Engineer: The starting design is a 94-residue minibinder against Rv0034, an uncharacterized protein from Mycobacterium tuberculosis.

Target: MTDDADLDLVRRTFAAFARGDLAELTQCFAPDVEQFVPGKHALAGVFRGVDNVVACLGDTAAAADGTMTVTLEDVLSNTDGQVIAVYRLRASRAGKVLDQREAILVTVAGGRITRLSEFYADPAATESFWA

Starting binder: SDDDENVEKRIKLINFIKWLLFKTIIRLAEAEDDDDEEAKEEFKLIIKVLKEVLKFVEENPDKRAIKRFLRRLKRKYDNEEIDAILRVMLTMLN

Predicted starting complex, target first:
Amino acid sequence: MTDDADLDLVRRTFAAFARGDLAELTQCFAPDVEQFVPGKHALAGVFRGVDNVVACLGDTAAAADGTMTVTLEDVLSNTDGQVIAVYRLRASRAGKVLDQREAILVTVAGGRITRLSEFYADPAATESFWA
Amino acid sequence: SDDDENVEKRIKLINFIKWLLFKTIIRLAEAEDDDDEEAKEEFKLIIKVLKEVLKFVEENPDKRAIKRFLRRLKRKYDNEEIDAILRVMLTMLN
Repeated sequence: MTDDADLDLVRRTFAAFARGDLAELTQCFAPDVEQFVPGKHALAGVFRGVDNVVACLGDTAAAADGTMTVTLEDVLSNTDGQVIAVYRLRASRAGKVLDQREAILVTVAGGRITRLSEFYADPAATESFWA
Repeated sequence: SDDDENVEKRIKLINFIKWLLFKTIIRLAEAEDDDDEEAKEEFKLIIKVLKEVLKFVEENPDKRAIKRFLRRLKRKYDNEEIDAILRVMLTMLN
């Protein structure tokens, strides 16, 4: 897998999520993919398996009452199948607003995403928003 | 408690269905603008299925009944996207 292919895979994944295309999302992930969502809120945790990861992504989007937008700002790769996606998340729920830059460290192997680790510019704001 | 957890899962499922309906309605509108008849028919079918599921879930609080209904729909439709949607919904109820 070339660096360009890894970048395109991550761009494809973000686009599929934006459309709500669950079949395409499922195809982007390895069957045993792992996702780390930091924090102590109800949506936080470690999710293993493609169906669980897709459910987590959809549950998060649904919790924001259709207000969630994710604007991809940059996708950078290194030499070992790792991609950093930097994006801006905007959402509102229950009278609260979240608007911050986030990052995801993505591991790619065999043309599919095997690991996702999320990082937030403001972890305390994230905790409050998803509480 | 188990009852609170099941109520929460049902609410999350309802919100998930509404989110997918919203996204699929937008995709249908885009397919209409593009004159893409195949995509239009697919998104109309997905919307129909989502509405059937939403109605059932809103009328039936029993998690086991909802899971049986979703499994029945999975067998009824031979469509990759509907299958993915229903599979994820079943996962949300576990």

How does it sit?

Analyst: It uses helices 1 and 4. Binder Phe16, Leu20, Ala84, Ile85 and Val88 gather around target Leu22, while binder Trp19 lies against target Gly20, Gly58, Ala61 and Ala62. Binder Lys12, Arg27 and Arg87 form salt bridges with target Asp59, Asp21 and Asp51, respectively. All structures and binding changes here are computed, not measured.

Engineer: Binder Lys23 hydrogen-bonds to the target's Ala18 backbone, Glu80 hydrogen-bonds to target Gln27, and Ala84 touches target Leu22 and Ala23. Is binding lower or higher after Lys23→Gln/Glu80→His/Ala84→Leu?

Analyst: Far lower, by prediction, so the start remains our reference, the best design so far. No reliable bound arrangement emerges. Disturbed hydrogen bonds or crowding by leucine could be responsible, but the substitutions cannot be separated.

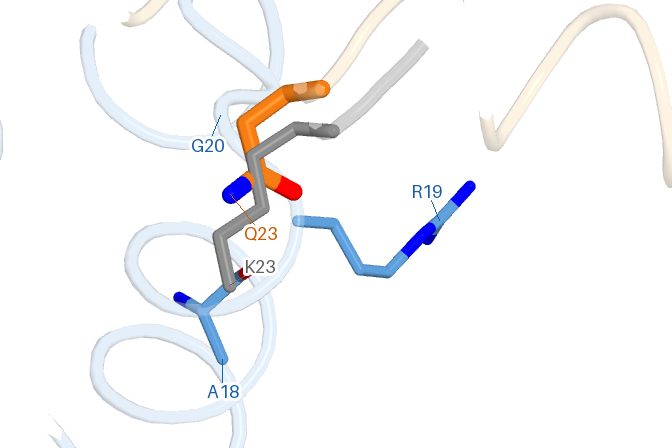
Binder Lys23→Gln beside target Ala18, Arg19 and Gly20, with the old side chain gray, the new one orange and target residues blue. Only one of the repeated predictions is pictured each time, with dashes for its possible hydrogen bonds; the text goes by what most predictions agree on, which may be fewer bonds.

Engineer: Binder Lys23 also lies along target Arg19 and Gly20, and Arg27 pairs with target Asp21 despite the nearby positive charge of Arg19. Summarise the consequence of Lys23→Ile/Arg27→Tyr.

Analyst: Greatly reduced predicted binding, with no trustworthy placement. Isoleucine's side chain cannot donate a hydrogen bond and tyrosine cannot replace a salt bridge, so either loss may matter.

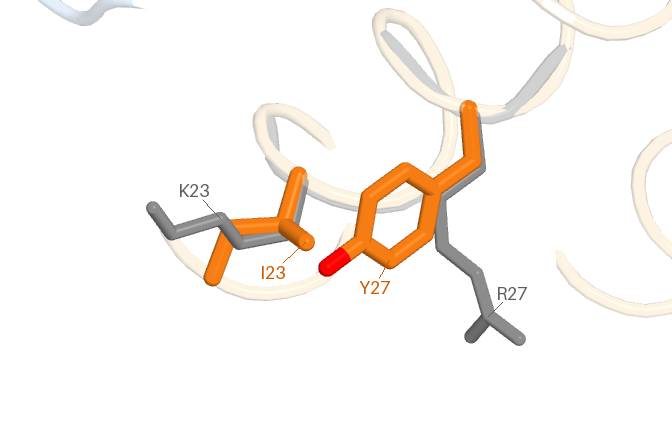
Binder Arg27→Tyr/Lys23→Ile, with the old binder laid onto the new pose.

Engineer: Binder Lys12 pairs with target Asp59, and Ala84 meets target Leu22 and Ala23. How does Lys12→Arg/Ala84→Val compare with the reference?

Analyst: It probably outperforms it, and both substitutions carry forward. Arg12 keeps the salt bridge and Val84 keeps the same neighbours. Valine may fill the nonpolar space more fully, but the unchanged contacts do not explain the gain.

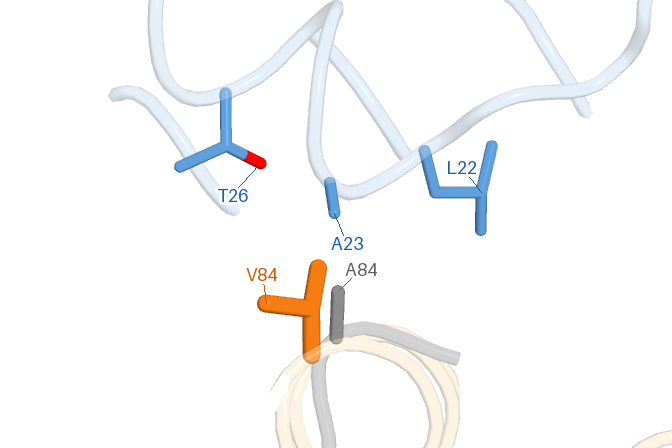
Binder Ala84→Val beside target Leu22, Ala23 and Thr26.

Engineer: Binder Arg27 pairs with target Asp21, while binder Glu81 puts a like charge near that aspartate and touches target Ala23. How does Arg27→Trp/Glu81→Trp affect the bound state?

Analyst: It is predicted to be strongly destabilised, and the new contacts are uncertain. Any relief of repulsion is plausibly outweighed by the lost salt bridge or the bulk of two indole rings.

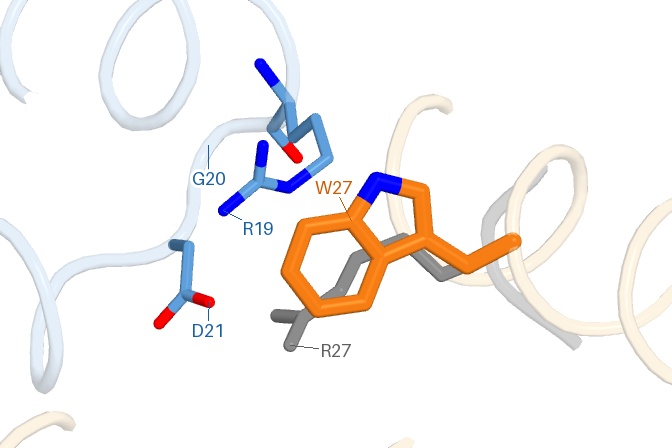
Binder Arg27→Trp beside target Arg19, Gly20 and Asp21.

Engineer: Take those same binder positions plus Arg87, which pairs with target Asp51. Is binding lower or higher after Arg27→Tyr/Glu81→Arg/Arg87→His?

Analyst: Much lower in the model, which finds no convincing fit. Two arginines that paired with aspartates are gone, and a new one at position 81 apparently cannot compensate.

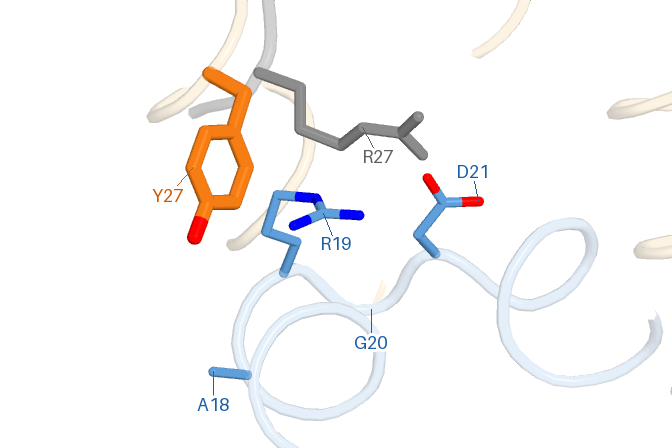
Binder Arg27→Tyr beside target Ala18, Arg19, Gly20 and Asp21.

Engineer: In the reference, binder Asn15 touches target Ala62, and Val88 touches target Val54 and Ala55. Summarise the consequence of Asn15→Trp/Val88→Ile.

Analyst: Slightly reduced predicted binding, so neither is kept. Trp15 adds contact with target Asp65, and Ile88 with target Leu22 and Asp51. Other contacts appear too, but binder Arg12 loses its salt bridge and Trp19 leaves target Leu22 and Gly58. The larger side chains may nudge helix 1 out of its seat.

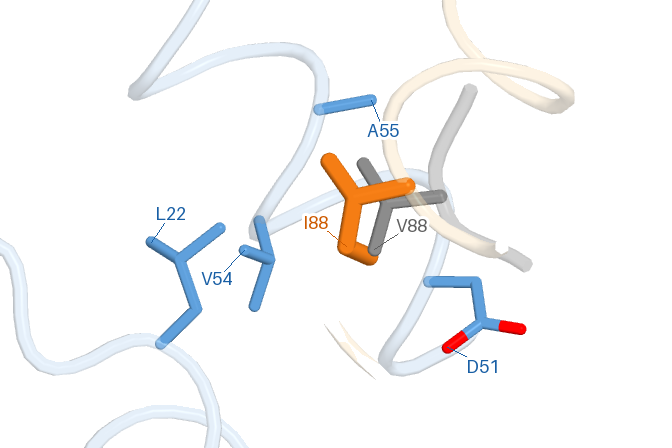
Binder Val88→Ile beside target Leu22, Asp51, Val54 and Ala55.

Engineer: Binder Arg12 pairs with target Asp59, while binder Thr24 and Ala65 have no consistent partner. Evaluate Arg12→Lys/Thr24→His/Ala65→Glu.

Analyst: It probably underperforms the reference. Lys12 retains the salt bridge, His24 grazes target Gly20, and Glu65 stays unengaged. Binder Glu81 even gains hydrogen bonds to the backbone of target Leu22 and Ala23, so the contacts leave the decline unexplained. Arginine may be preferable at position 12, but no mutant isolates it.

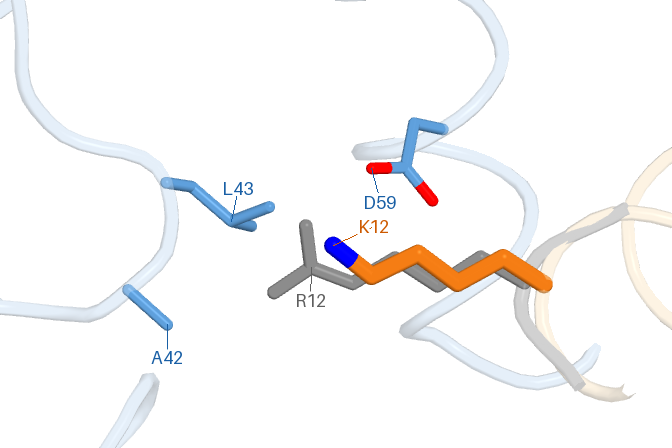
Binder Arg12→Lys beside target Ala42, Leu43 and Asp59.

Engineer: Near the end of helix 4, binder Thr91 touches target Asp51 and Asn52, and Met92 touches target Asp59. What does Thr91→Val/Met92→Phe do to the bound state?

Analyst: It is predicted to be stabilised, and this mutant becomes the reference. Both positions keep their partners and add target Ala55. Valine replaces a hydroxyl with a methyl and phenylalanine brings a rigid ring, so together they probably cover that small nonpolar residue better.

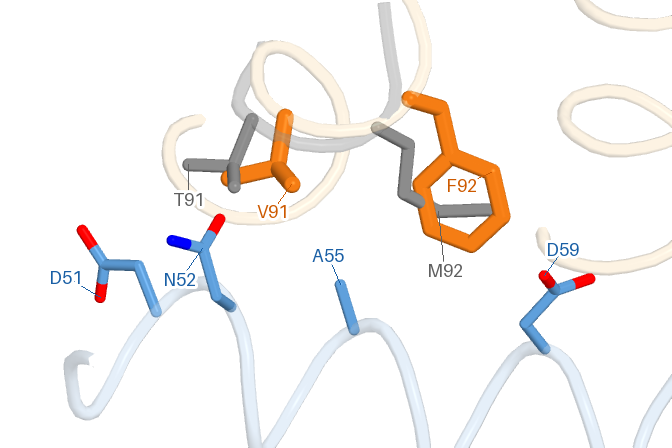
Binder Thr91→Val/Met92→Phe beside target Asp51, Asn52, Ala55 and Asp59.

Engineer: Binder Lys23 bonds to the target's Ala18 backbone, and binder Val84 and Ile85 rest against target Leu22. Is binding lower or higher after Lys23→Ser/Val84→Trp/Ile85→Trp?

Analyst: It is expected to be far lower, with no dependable docking position. Two tryptophans probably overfill the space around Leu22, and serine may be too short to reach the backbone.

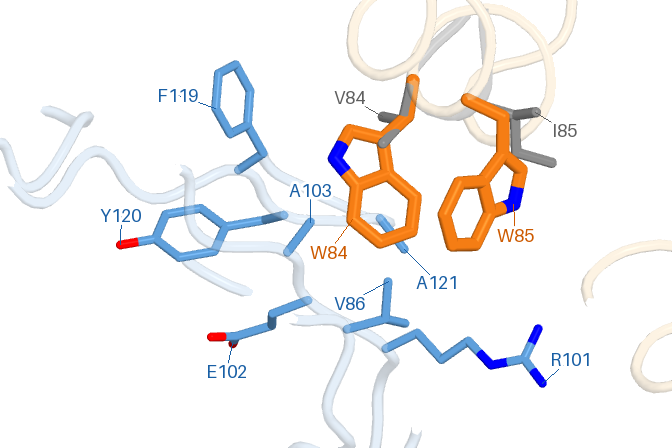
Binder Val84→Trp/Ile85→Trp, with the old binder laid onto the new pose near target Val86, Arg101, Phe119 and Tyr120.

Engineer: Binder Asp4 and Ile26, in helix 1, make no lasting target contact. Summarise the consequence of Asp4→Ala/Ile26→Ala.

Analyst: Essentially unaltered predicted binding, and the reference stays. Neither alanine engages the target, which probably explains the tolerance.

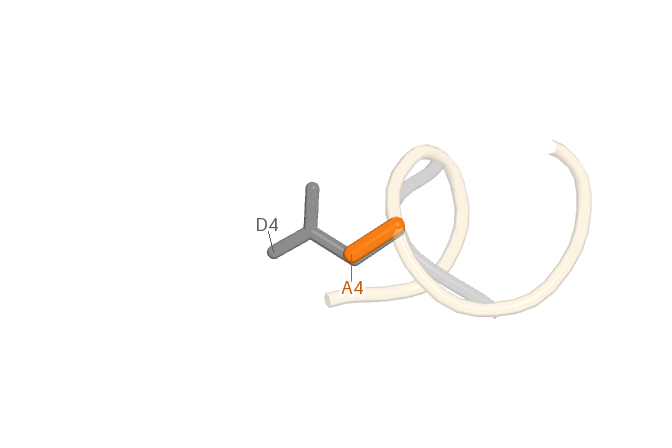
Binder Asp4→Ala, with no target residue close enough to draw.

Engineer: Binder Phe16 and Leu20 touch target Leu22, and Trp19 covers the target's glycine and alanine patch. Evaluate Phe16→Asn/Trp19→Ile/Leu20→Glu.

Analyst: It probably falls far below the reference, and cannot be placed with confidence. It removes two aromatic rings and puts polar groups where Leu22 was covered, which likely dismantles the hydrophobic centre of the interface.

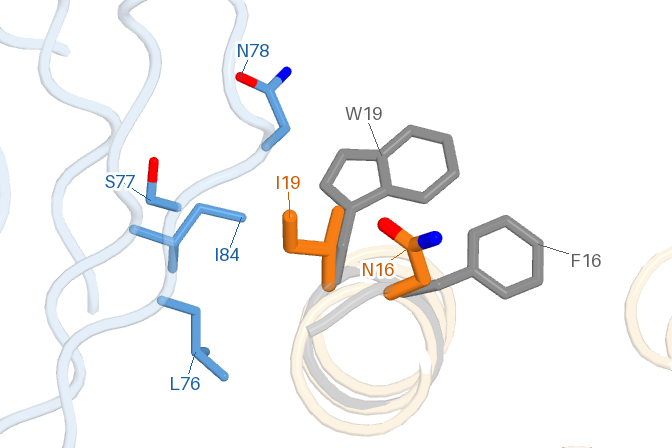
Binder Trp19→Ile/Phe16→Asn, with the old binder laid onto the new pose near target Leu76, Ser77, Asn78 and Ile84.

Engineer: Binder Asn15 now only brushes target Ala62, part of the patch under Trp19. How would you characterise the bound state after Asn15→Ile/Trp19→Thr?

Analyst: Severely destabilised in the prediction, without a well-defined interface. Glycines and alanines leave a shallow surface that a broad ring can cover and threonine probably cannot, though the isoleucine may also contribute.

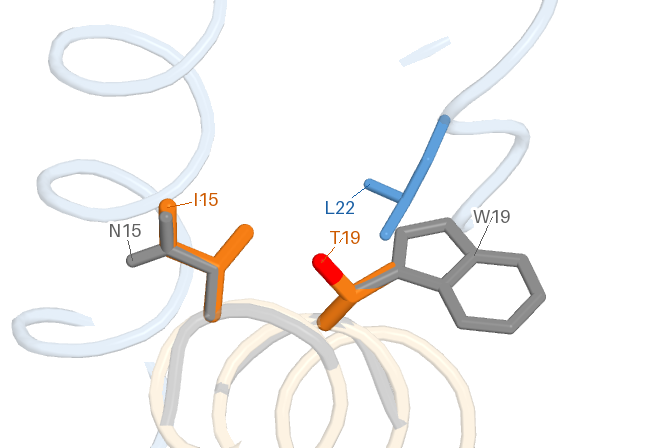
Binder Trp19→Thr/Asn15→Ile, with the old binder laid onto the new pose near target Leu22.

Engineer: Binder Asn15 and Phe22 skim target Ala62 and Gly66, respectively, and binder Glu32 has no regular partner. Is binding lower or higher after Asn15→Lys/Phe22→Gln/Glu32→Ile?

Analyst: Slightly higher, by prediction, and all three enter the reference. Lys15 lies against target Ala62 and forms a salt bridge with target Asp65, while Gln22 hydrogen-bonds to the target's Gly66 backbone. Ile32 stays unengaged. The new polar links plausibly supply the gain, though neither is tested alone.

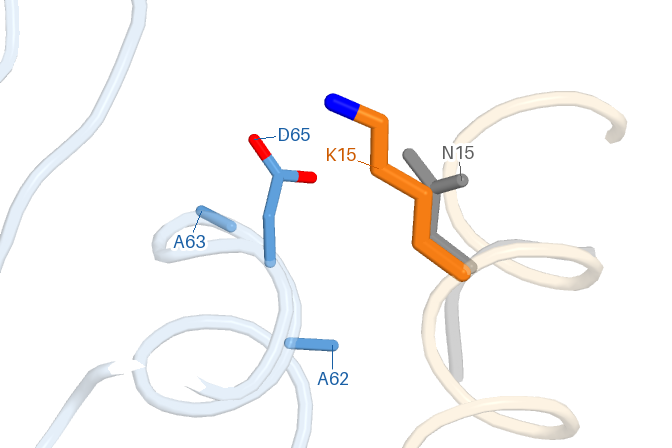
Binder Asn15→Lys beside target Ala62, Ala63 and Asp65.

Engineer: Binder Ala65 and Arg71 lie in helix 3 without persistent target contacts. Summarise the consequence of Ala65→Lys/Arg71→Lys.

Analyst: Computed binding is about the same, so neither is kept. The lysines find no target partner. Binder Glu80 loses its hydrogen bond to target Gln27, which suggests that bond contributes little.

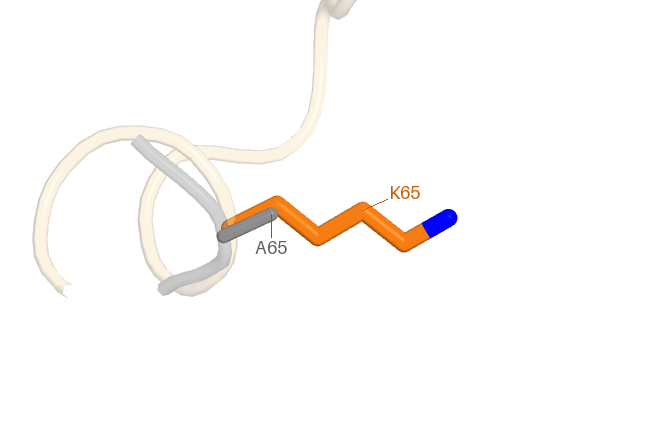
Binder Ala65→Lys, with no target residue close enough to draw.

Engineer: Binder Trp19 covers its patch and, like Leu20, touches target Leu22, while binder Gln22 bonds to target Gly66. Evaluate Trp19→Ile/Leu20→Ile/Gln22→Tyr.

Analyst: It probably underperforms the reference by a wide margin, and its placement is unresolved. Positions 19 and 20 remain hydrophobic, so shape seems to matter too. Each mutant lacking Trp19 fares very poorly, although each carries other substitutions.

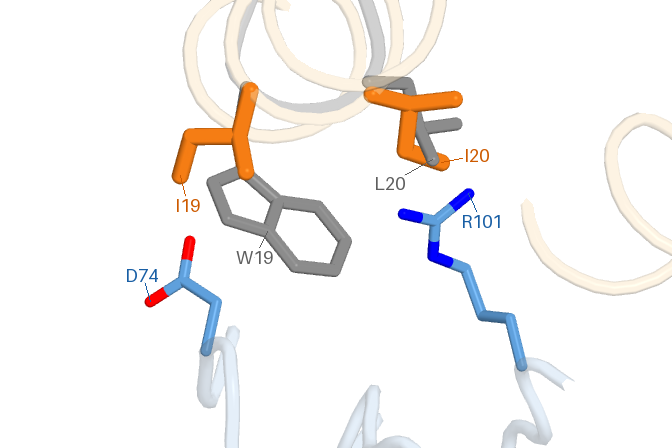
Binder Trp19→Ile/Leu20→Ile, with the old binder laid onto the new pose near target Asp74 and Arg101.

Engineer: Binder Leu20 touches target Leu22, and binder Lys23 and Arg27 hold the target stretch from Ala18 to Asp21. How does Leu20→Val/Lys23→Asp/Arg27→His affect the bound state?

Analyst: It is modelled as greatly destabilised, with no credible contacts to read. Aspartate would bring negative charge toward backbone carbonyls and target Asp21, histidine is mostly neutral, and valine has less reach. Any of these could hurt.

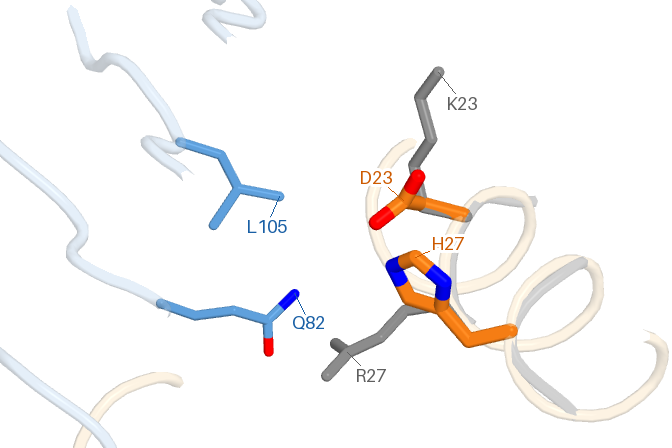
Binder Arg27→His/Lys23→Asp, with the old binder laid onto the new pose near target Gln82 and Leu105.

Engineer: Which design is best overall?

Analyst: The one carrying Lys12→Arg/Asn15→Lys/Phe22→Gln/Glu32→Ile/Ala84→Val/Thr91→Val/Met92→Phe. Its predicted binding is far better than the start's, and its interface is modelled with confidence.

Final binder: SDDDENVEKRIRLIKFIKWLLQKTIIRLAEAIDDDDEEAKEEFKLIIKVLKEVLKFVEENPDKRAIKRFLRRLKRKYDNEEIDVILRVMLVFLN

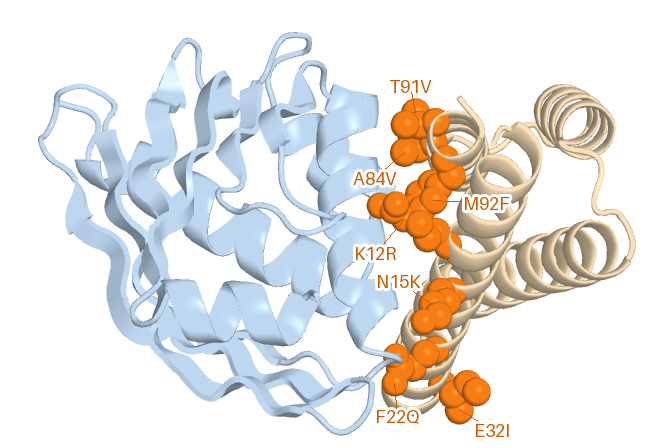
The whole final complex, with the target pale blue, the binder pale orange and side chains that differ from the start as orange spheres.

Engineer: What does this target want from a binder?

Analyst: The predictions favor a closely fitted hydrophobic centre: binder Trp19 across the target's glycines and alanines, with Phe16, Leu20, Val84, Ile85 and Val88 around target Leu22. Binder Val91 and Phe92 extend that cover over target Ala55.

Around it, they favor long positive side chains, with binder Arg12, Lys15, Arg27 and Arg87 facing target Asp59, Asp65, Asp21 and Asp51, respectively. Binder Lys23 and Gln22 supply hydrogen bonds to the target backbone.

They argue against shrinking Trp19, making the centre polar, putting tryptophans at binder positions 84 and 85, or giving up Lys23 and Arg27. Because every mutant combines substitutions, these preferences at single positions remain inferences.